# Tuning a helical minibinder against a c-type cytochrome

The target is a c-type cytochrome from Hyphomicrobiaceae, possibly a single domain of the full protein.

Target sequence: MSDNRQSQAFRKGALILATLVVGTMCATAPTHAQIGFPGEEESSATNKELDLSLEATIARGKTVYDNTCAFCHRADGMGVPEAFPPLVTGAKFDAEPNIIDPLQKLGLHHDGKITLGAVDTQIDVVLHGIPGTRMFAFDSQISAQQVADVVTYIRNAWSNNSGDLVTREQVETIANKKK

Starting binder, 69 residues: NEDDDDLEWLQEQIDKLKKKIRALEEKVRRGPSEQDKKKLAFFKAMKREAEEVYEAVLRRKERRAAERQ

The two are predicted to dock like this:
């Protein structure tokens, strides 16, 4: 449930949380009060029954976004004019060349407007930042699944509506290229 | 006035980040952990960027005022 009003409430700090329709599917996570079967806790930390549907991934991504990205890009994805870019495709954005030029080279800005870019590009930007800009790397701060979740959210939020589902495996592939 | 709205919003974010940082600093002092230290560094980096953009918006406001003179 994206909010299509892209500029209005965001500057006043109003947050519109997606309704938790997904809660009925995700709330049943305790598979078992099996007390610490020792040989499985290490692999099950990432192998627990995570709901990988698009809807559930978007919901997890919104939580990651609200707790991290939104401090700079705002809840409505519109950023701060001339300083923090929007994340909404088609949003106008003008700034100094040291901000615009890297975005254009990455395919994230064209003809005065934000573009979503390739999925792999957004993954790379979240993981490694954009050198020389204020977008710093997040790879030591959030997990590969959280990166997948937040990129999925961004690509479907507001008016973006891409339908893309980003997986942890795609993130790991990009992360391993840079290692 | 648009500049003032941006400055107000940025100050709100900086204030929220200060509160999160202070709470994490207490938590790190009382106990472990590498997770909390990573979160602390993360929120400190976000606050630094918000503070720098706050200053950039102030310069934008000054530039616009000079253009009217």
């Amino acid at each position: 449930m994206s909010d299509n009003r892209q500029s209005q409430a965001f500057r006043k700090g109003a947050l519109i949380l997606a309704t938790l329709v997904v809660g009925t599917m995700c709330a049943t996570a305790p598979t078992h009060a099996q007390i610490g079967f020792p040989g499985e806790e290490e692999s099950s930390a990432t192998n627990k029954e995570l709901d990988l549907s698009l809807e559930a991934t978007i919901a997890r991504g919104k939580t990651v976004y609200d707790n991290t990205c939104a401090f700079c890009h705002r809840a409505d994805g519109m950023g701060v004019p001339e300083a923090f870019p929007p994340l909404v495709t088609g949003a106008k954005f003008d700034a100094e060349p040291n901000i615009i030029d890297p975005l254009q080279k990455l395919g994230l800005h064209h003809d005065g407007k934000i573009t979503l870019g390739a999925v792999d590009t957004q993954i790379d930007v979240v993981l490694h930042g954009i050198p020389g800009t204020r977008m710093f790397a997040f790879d030591s701060q959030i997990s590969a699944q959280q990166v997948a979740d937040v990129v999925t959210y961004i690509r479907n939020a507001w008016s973006n509506n891409s339908g893309d589902l980003v997986t942890r495996e795609q993130v790991e592939t990009i992360a391993n290229k840079k290692k | 006035n648009e500049d003032d709205d941006d400055l107000e919003w940025l100050q709100e974010q900086i204030d929220k980040l200060k509160k999160k940082i202070r709470a994490l600093e207490e938590k790190v002092r009382r106990g472990p952990s590498e997770q909390d230290k990573k979160k602390l560094a993360f929120f400190k980096a976000m606050k630094r960027e918000a503070e720098e953009v706050y200053e950039a918006v102030l310069r934008r406001k000054e530039r616009r005022a000079a253009e009217r003179q």

The site combines a helical stretch of the target, including T68, F71 and C72, with loops carrying R74, V80 to F84, R134, F136, F138 and Q141. It offers aromatic and aliphatic surface interspersed with charges. The binder's first helix lies along the target's F71, R74 and V80, while its second runs from Q141 and F136 past R134 to P81 and E82.

Plausible as they may look, all the structures and binding effects here are predictions, not measurements. Each design is built on the current lead and compared with it.

## W9L

W9, in the binder's first helix, rests against the target's F71, C72, R74 and V80. In our computational screen, W9L is predicted to weaken binding. Leucine keeps only the contact with R74, and is probably too small to span the patch that the ring covers. The starting binder remains the current lead.

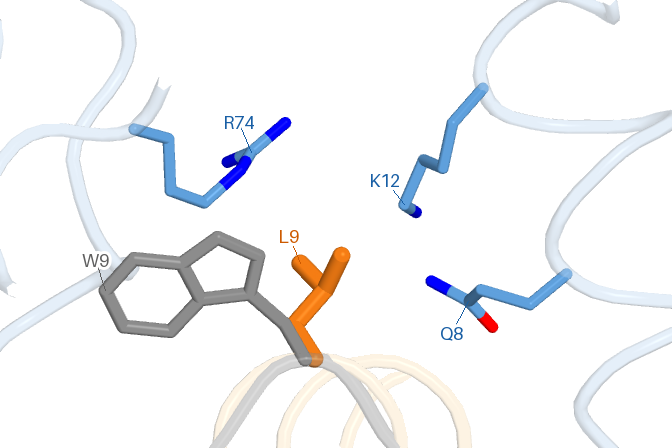
W9L near the target's Q8, K12 and R74, with the old binder laid onto the new pose; in the close-ups, the old side chain is gray, the new one orange and the target's residues blue. Here and below, any dashes link polar atoms that lie close in one sampled model; only those that persist from model to model count as bonds in the text.

## R60L

R60, in the binder's second helix, hydrogen-bonds to the backbone of the target's P81. With R60L, the binder's predicted hold on the target loosens sharply. Leucine finds no stable partner, the pose shifts, and the binder's V53 loses contact with the target's R134. A leucine side chain cannot donate a hydrogen bond, so the likely cost is a tether that positions the helix. R60 stays.

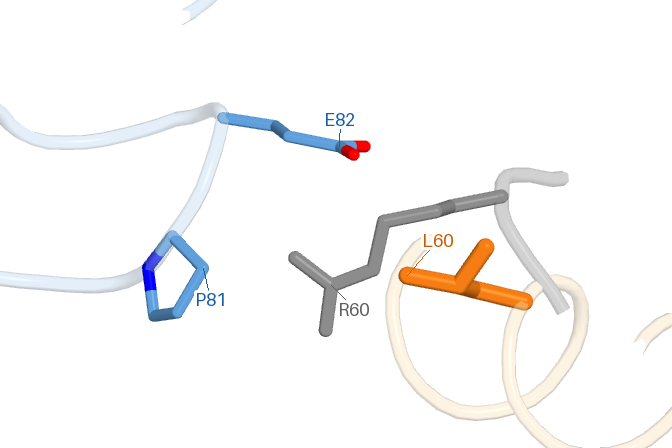
R60L beside the target's P81 and E82.

## W9F

Here phenylalanine replaces the tryptophan that covers the target's F71, C72, R74 and V80. Predicted binding strength for the W9F variant seems higher than for the current lead. F9 gives up C72 but still reaches F71, R74 and V80. Taken with the leucine result, this suggests that a flat aromatic face suits the patch, though the contacts do not explain why the smaller ring does better. This design becomes the current lead.

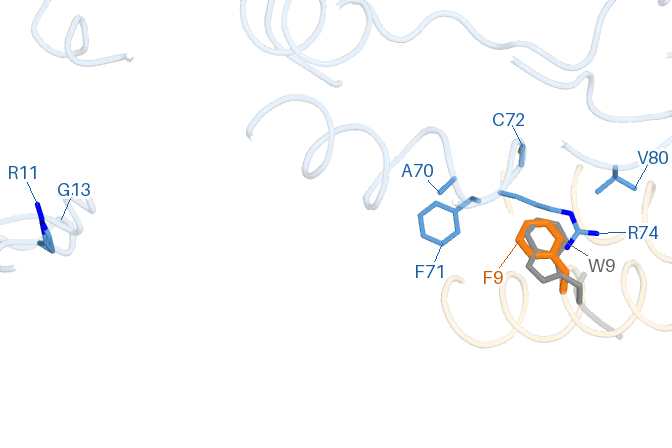
W9F with target residues including F71, C72, R74 and V80.

## A45Q

The binder's A45 sits against the target's F136. As for A45Q, the binder ends up binding better in the prediction. Glutamine keeps that contact, while the binder's M46 now reaches the target's T68 and F138, and R60 gains a salt bridge to the target's E82. The longer side chain may lie more fully along the ring and help seat the second helix, so part of the benefit could be indirect. A45Q is carried forward.

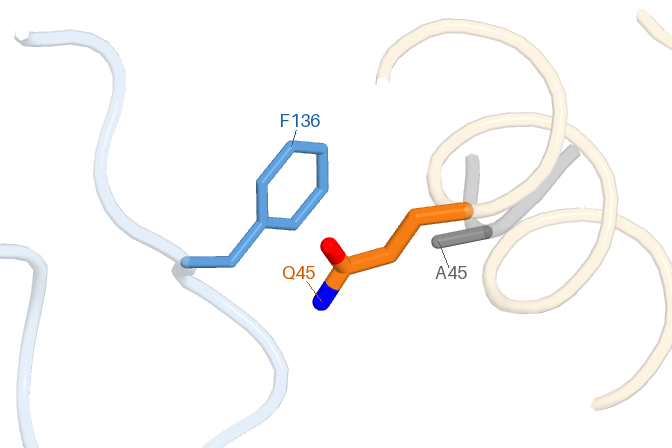
A45Q against the target's F136.

## F42G+A50V+E52D+A56F

These replacements all fall in the binder's second helix. F42 lies against the target's F136, F138 and Q141, A50 grazes F84, E52 forms a salt bridge with R134, and A56 has no lasting contact. In our computational screen, the combination is predicted to strengthen binding.

G42 only brushes F136 and Q141, V50 lightly meets F71, C72 and F84, and D52 preserves the salt bridge. F56 settles against the target's E82 and A83. Elsewhere, the binder's E49 and R64 lose their salt bridges to R134 and E82, respectively. New packing at position 56 may outweigh what is surrendered at 42, but no design separates these replacements, so none can take the credit. All four enter the current lead.

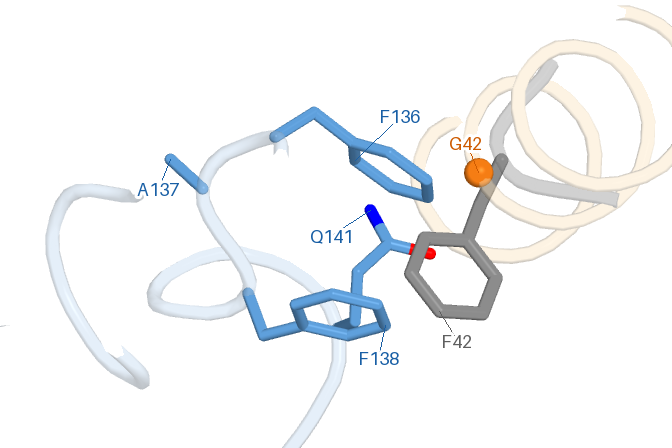
F42G, one of the replacements in this design, with the target's F136, A137, F138 and Q141.

## E2V

E2, near the binder's N-terminus, makes no steady contact with the target. With E2V, the modelled hold on the target is essentially unchanged. Valine makes no steady contact either, so the target presumably feels little of the exchange of a charge for a hydrophobic group. The current lead keeps E2.

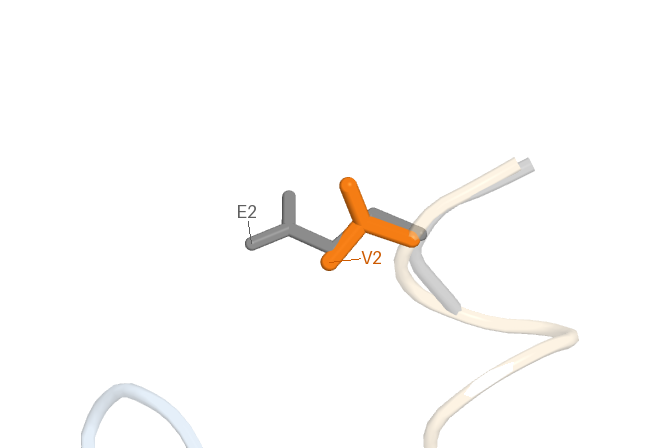
E2V, with the old binder laid onto the new pose and no target residue close enough to draw.

## F9W+K16D+Q45R+M46A

In the current lead, F9 now rests on the target's R74 and V80, and K16 on F71. Q45 lies against F136, and M46 reaches across T68, F71, F136 and F138. Predicted binding strength for this variant seems about level with the current lead.

W9 recovers F71 and C72, and R45 stays on F136, but D16 only skims F71 and A46 retains just F136. The binder's Q35 gains a hydrogen bond to the backbone of the target's Q141, while K38 loses its own bond to that residue and D6 slips off V80. Gains and losses may cancel, although the individual effects cannot be read from this design. None of these replacements is kept.

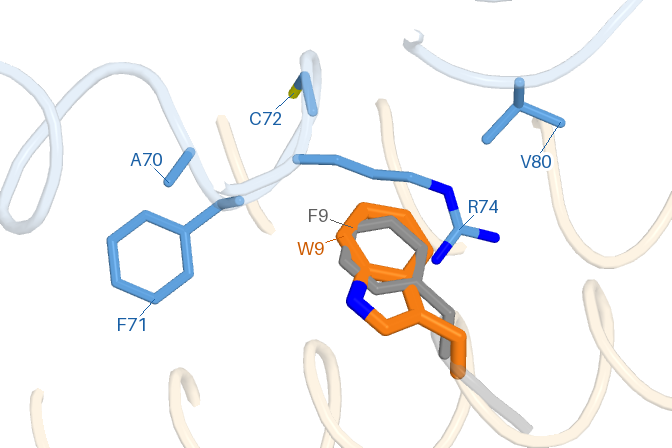
F9W, one of the replacements in this design, with the target's A70, F71, C72, R74 and V80.

## L10Y

L10, in the binder's first helix, only grazes the target's V80 and F84. As for L10Y, the binder is predicted to end up binding far worse. Tyrosine presses against V80 and hydrogen-bonds to the backbone of the target's C72, yet the binder's D6 and F9 both lose V80, and K16 loses F71. The ring probably crowds its neighbours off the surface, at a cost the new bond cannot repay. L10 stays.

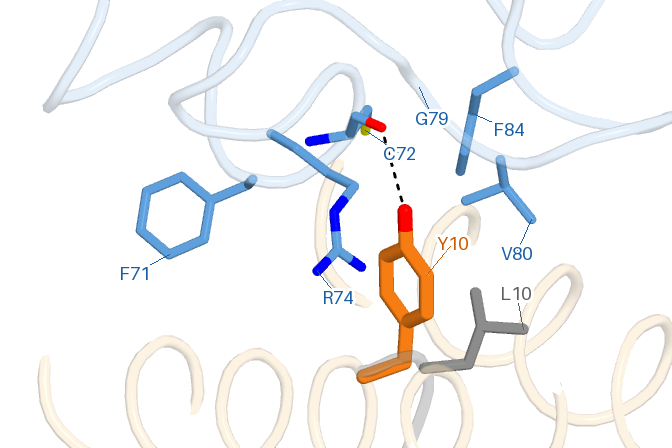
L10Y among the target's F71, C72, R74, G79, V80 and F84.

## E55A

E55 sits in the binder's second helix without a regular partner on the target. In our computational screen, E55A is predicted to leave binding about the same. Alanine has no partner either, and as both residues are comfortable in a helix, there is probably little to disturb. The current lead is unchanged.

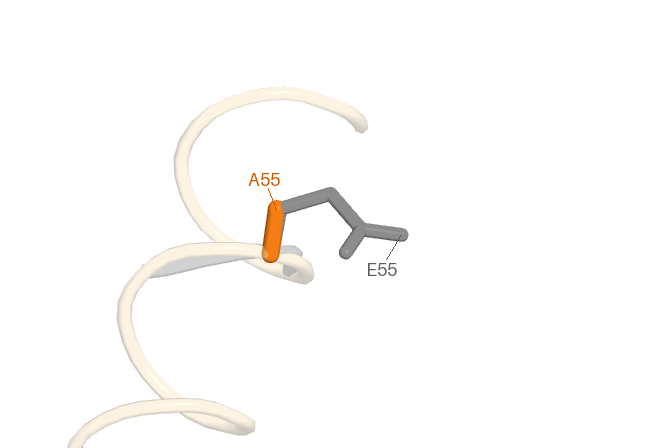
E55A, with no target residue near enough to be shown.

## L10F

Phenylalanine now replaces the leucine that lightly touches the target's V80 and F84. With L10F, the computed hold on the target loosens greatly. F10 lies against V80, and again the binder's D6 and F9 lose that residue. Since this happens without tyrosine's hydroxyl, the bulk of the ring is the likely problem in both designs. The current lead retains leucine.

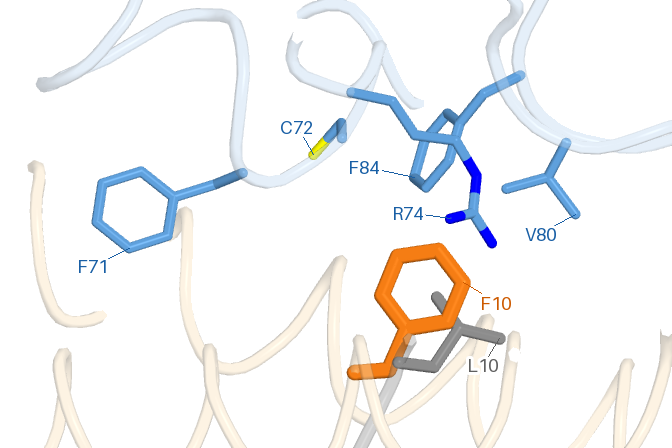
L10F among the target's F71, C72, R74, V80 and F84.

## K38A

The binder's K38, in the second helix, makes a backbone hydrogen bond to the target's Q141. Predicted binding strength for the K38A variant seems on a par with the current lead. Alanine makes the same bond, which suggests that the main chain does the work here and the lysine side chain adds little. The replacement is not adopted.

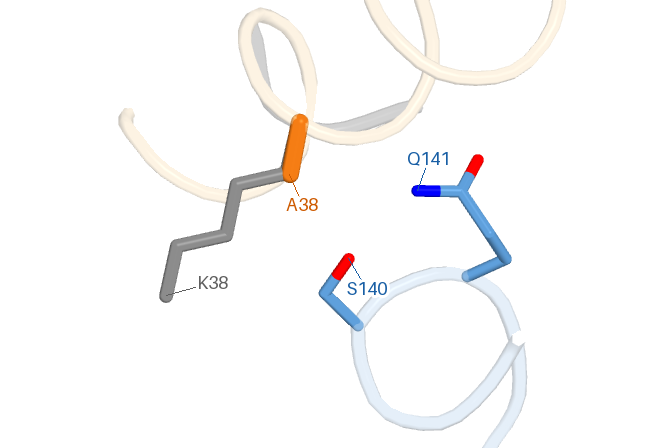
K38A beside the target's S140 and Q141.

## E49N

The binder's E49 lies against the target's R134 and F136. As for E49N, the binder ends up binding about as well as before in the model. Asparagine stays against R134 and hydrogen-bonds to its backbone, but lets go of F136, and the binder's M46 loses T68. This looks like an even exchange of packing for a polar contact. The charge may be dispensable because D52 already pairs with R134. E49 stays.

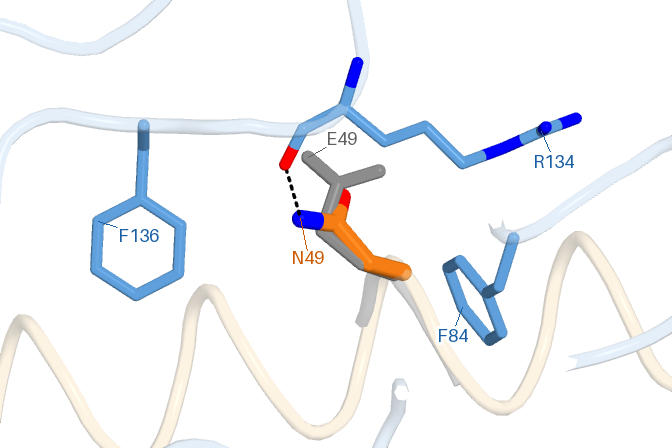
E49N with the target's F84, R134 and F136.

## L17M

L17 is among the binder's first-helix residues that surround the target's F71. In our computational screen, L17M is predicted to make little difference to binding. Methionine keeps the F71 contact. The binder's F43 also comes against F71 and V50 closes on F84, while M46 loses T68 and F138. A flexible hydrophobic side chain of similar size seems to redistribute the packing without improving it, and the current lead keeps L17.

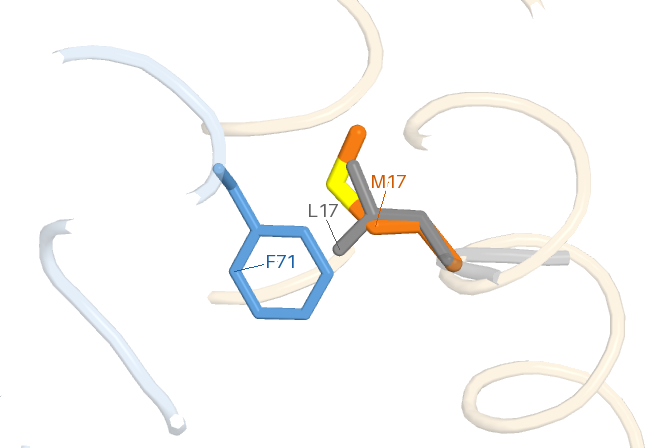
L17M against the target's F71.

## V57D

V57, in the binder's second helix, makes only glancing contact with the target's V80. With V57D, the predicted hold on the target loosens markedly. Aspartate skims V80 and P81, and the binder's E49 regains its salt bridge to R134, so lost contacts do not account for the result. A likely explanation is that a carboxylate beside these nonpolar residues gives up water without finding a partner. Aspartate is also a poor helix former. V57 is retained.

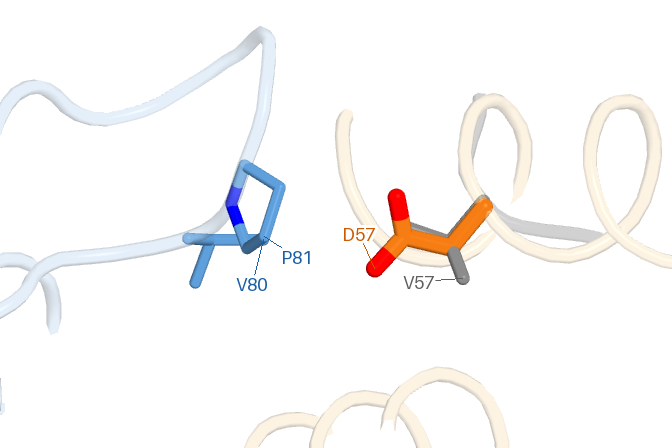
V57D next to the target's V80 and P81.

## R64H

In the current lead, the binder's R64 just reaches the target's E82. Computed binding strength for the R64H variant seems level with the current lead. Histidine makes no steady contact, but there is probably little to lose, since R60 supplies the salt bridge to E82. The replacement is not kept.

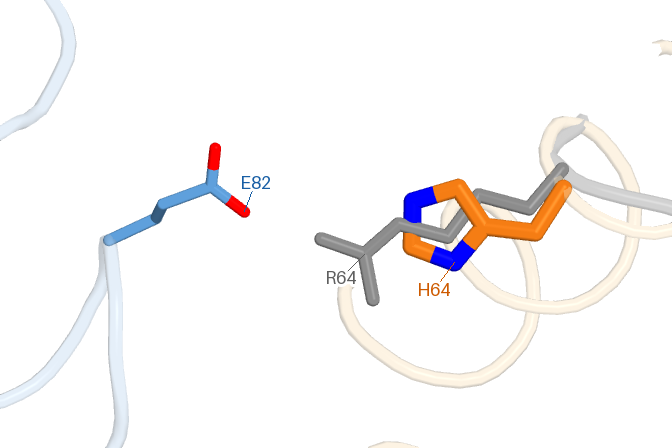
R64H near the target's E82.

## W9F+F42G+A45Q+A50V+E52D+A56F

The best design overall carries these six replacements. It is predicted to bind far better than the starting binder, and its interface is modelled with confidence.

Final binder: NEDDDDLEFLQEQIDKLKKKIRALEEKVRRGPSEQDKKKLAGFKQMKREVEDVYEFVLRRKERRAAERQ

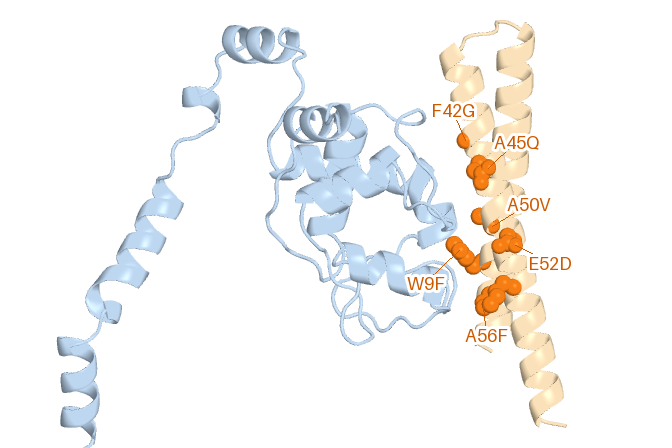
The whole final complex, with the target pale blue, the binder pale orange and the side chains that differ from the start as orange spheres.

## What this target wants from a binder

On the binder's first helix, the predictions favor an aromatic residue at position 9 against the target's R74 and V80, with phenylalanine ahead of tryptophan and leucine behind both. D6 pairs with R74, while Q13, K16, L17 and K20 surround the target's F71. Leucine or methionine serves at 17. Position 10 does best as leucine, because the aromatic rings tried there appear to displace their neighbours from V80.

On the second helix, they favor arginine at 60, which ties down the backbone of the target's P81 and pairs with E82, and glutamine over alanine at 45, against F136. In the final model, M46 spans the target's T68, F71, F136 and F138, and V53 lies against V80, A83, F84 and R134, though neither was tested alone. An acidic residue at 52 pairs with R134 and F56 covers E82 and A83, but D52 and F56 are supported only as a group with G42 and V50.

The replacements tried singly at binder positions 2, 38, 49, 55 and 64 make little predicted difference. What the predictions disfavor most is aromatic bulk at 10, a negative charge at 57 beside the target's V80 and P81, and a hydrophobic substitute for R60. Positions 10 and 57 hardly touch the target in the final model, yet both appear to need a modest aliphatic side chain.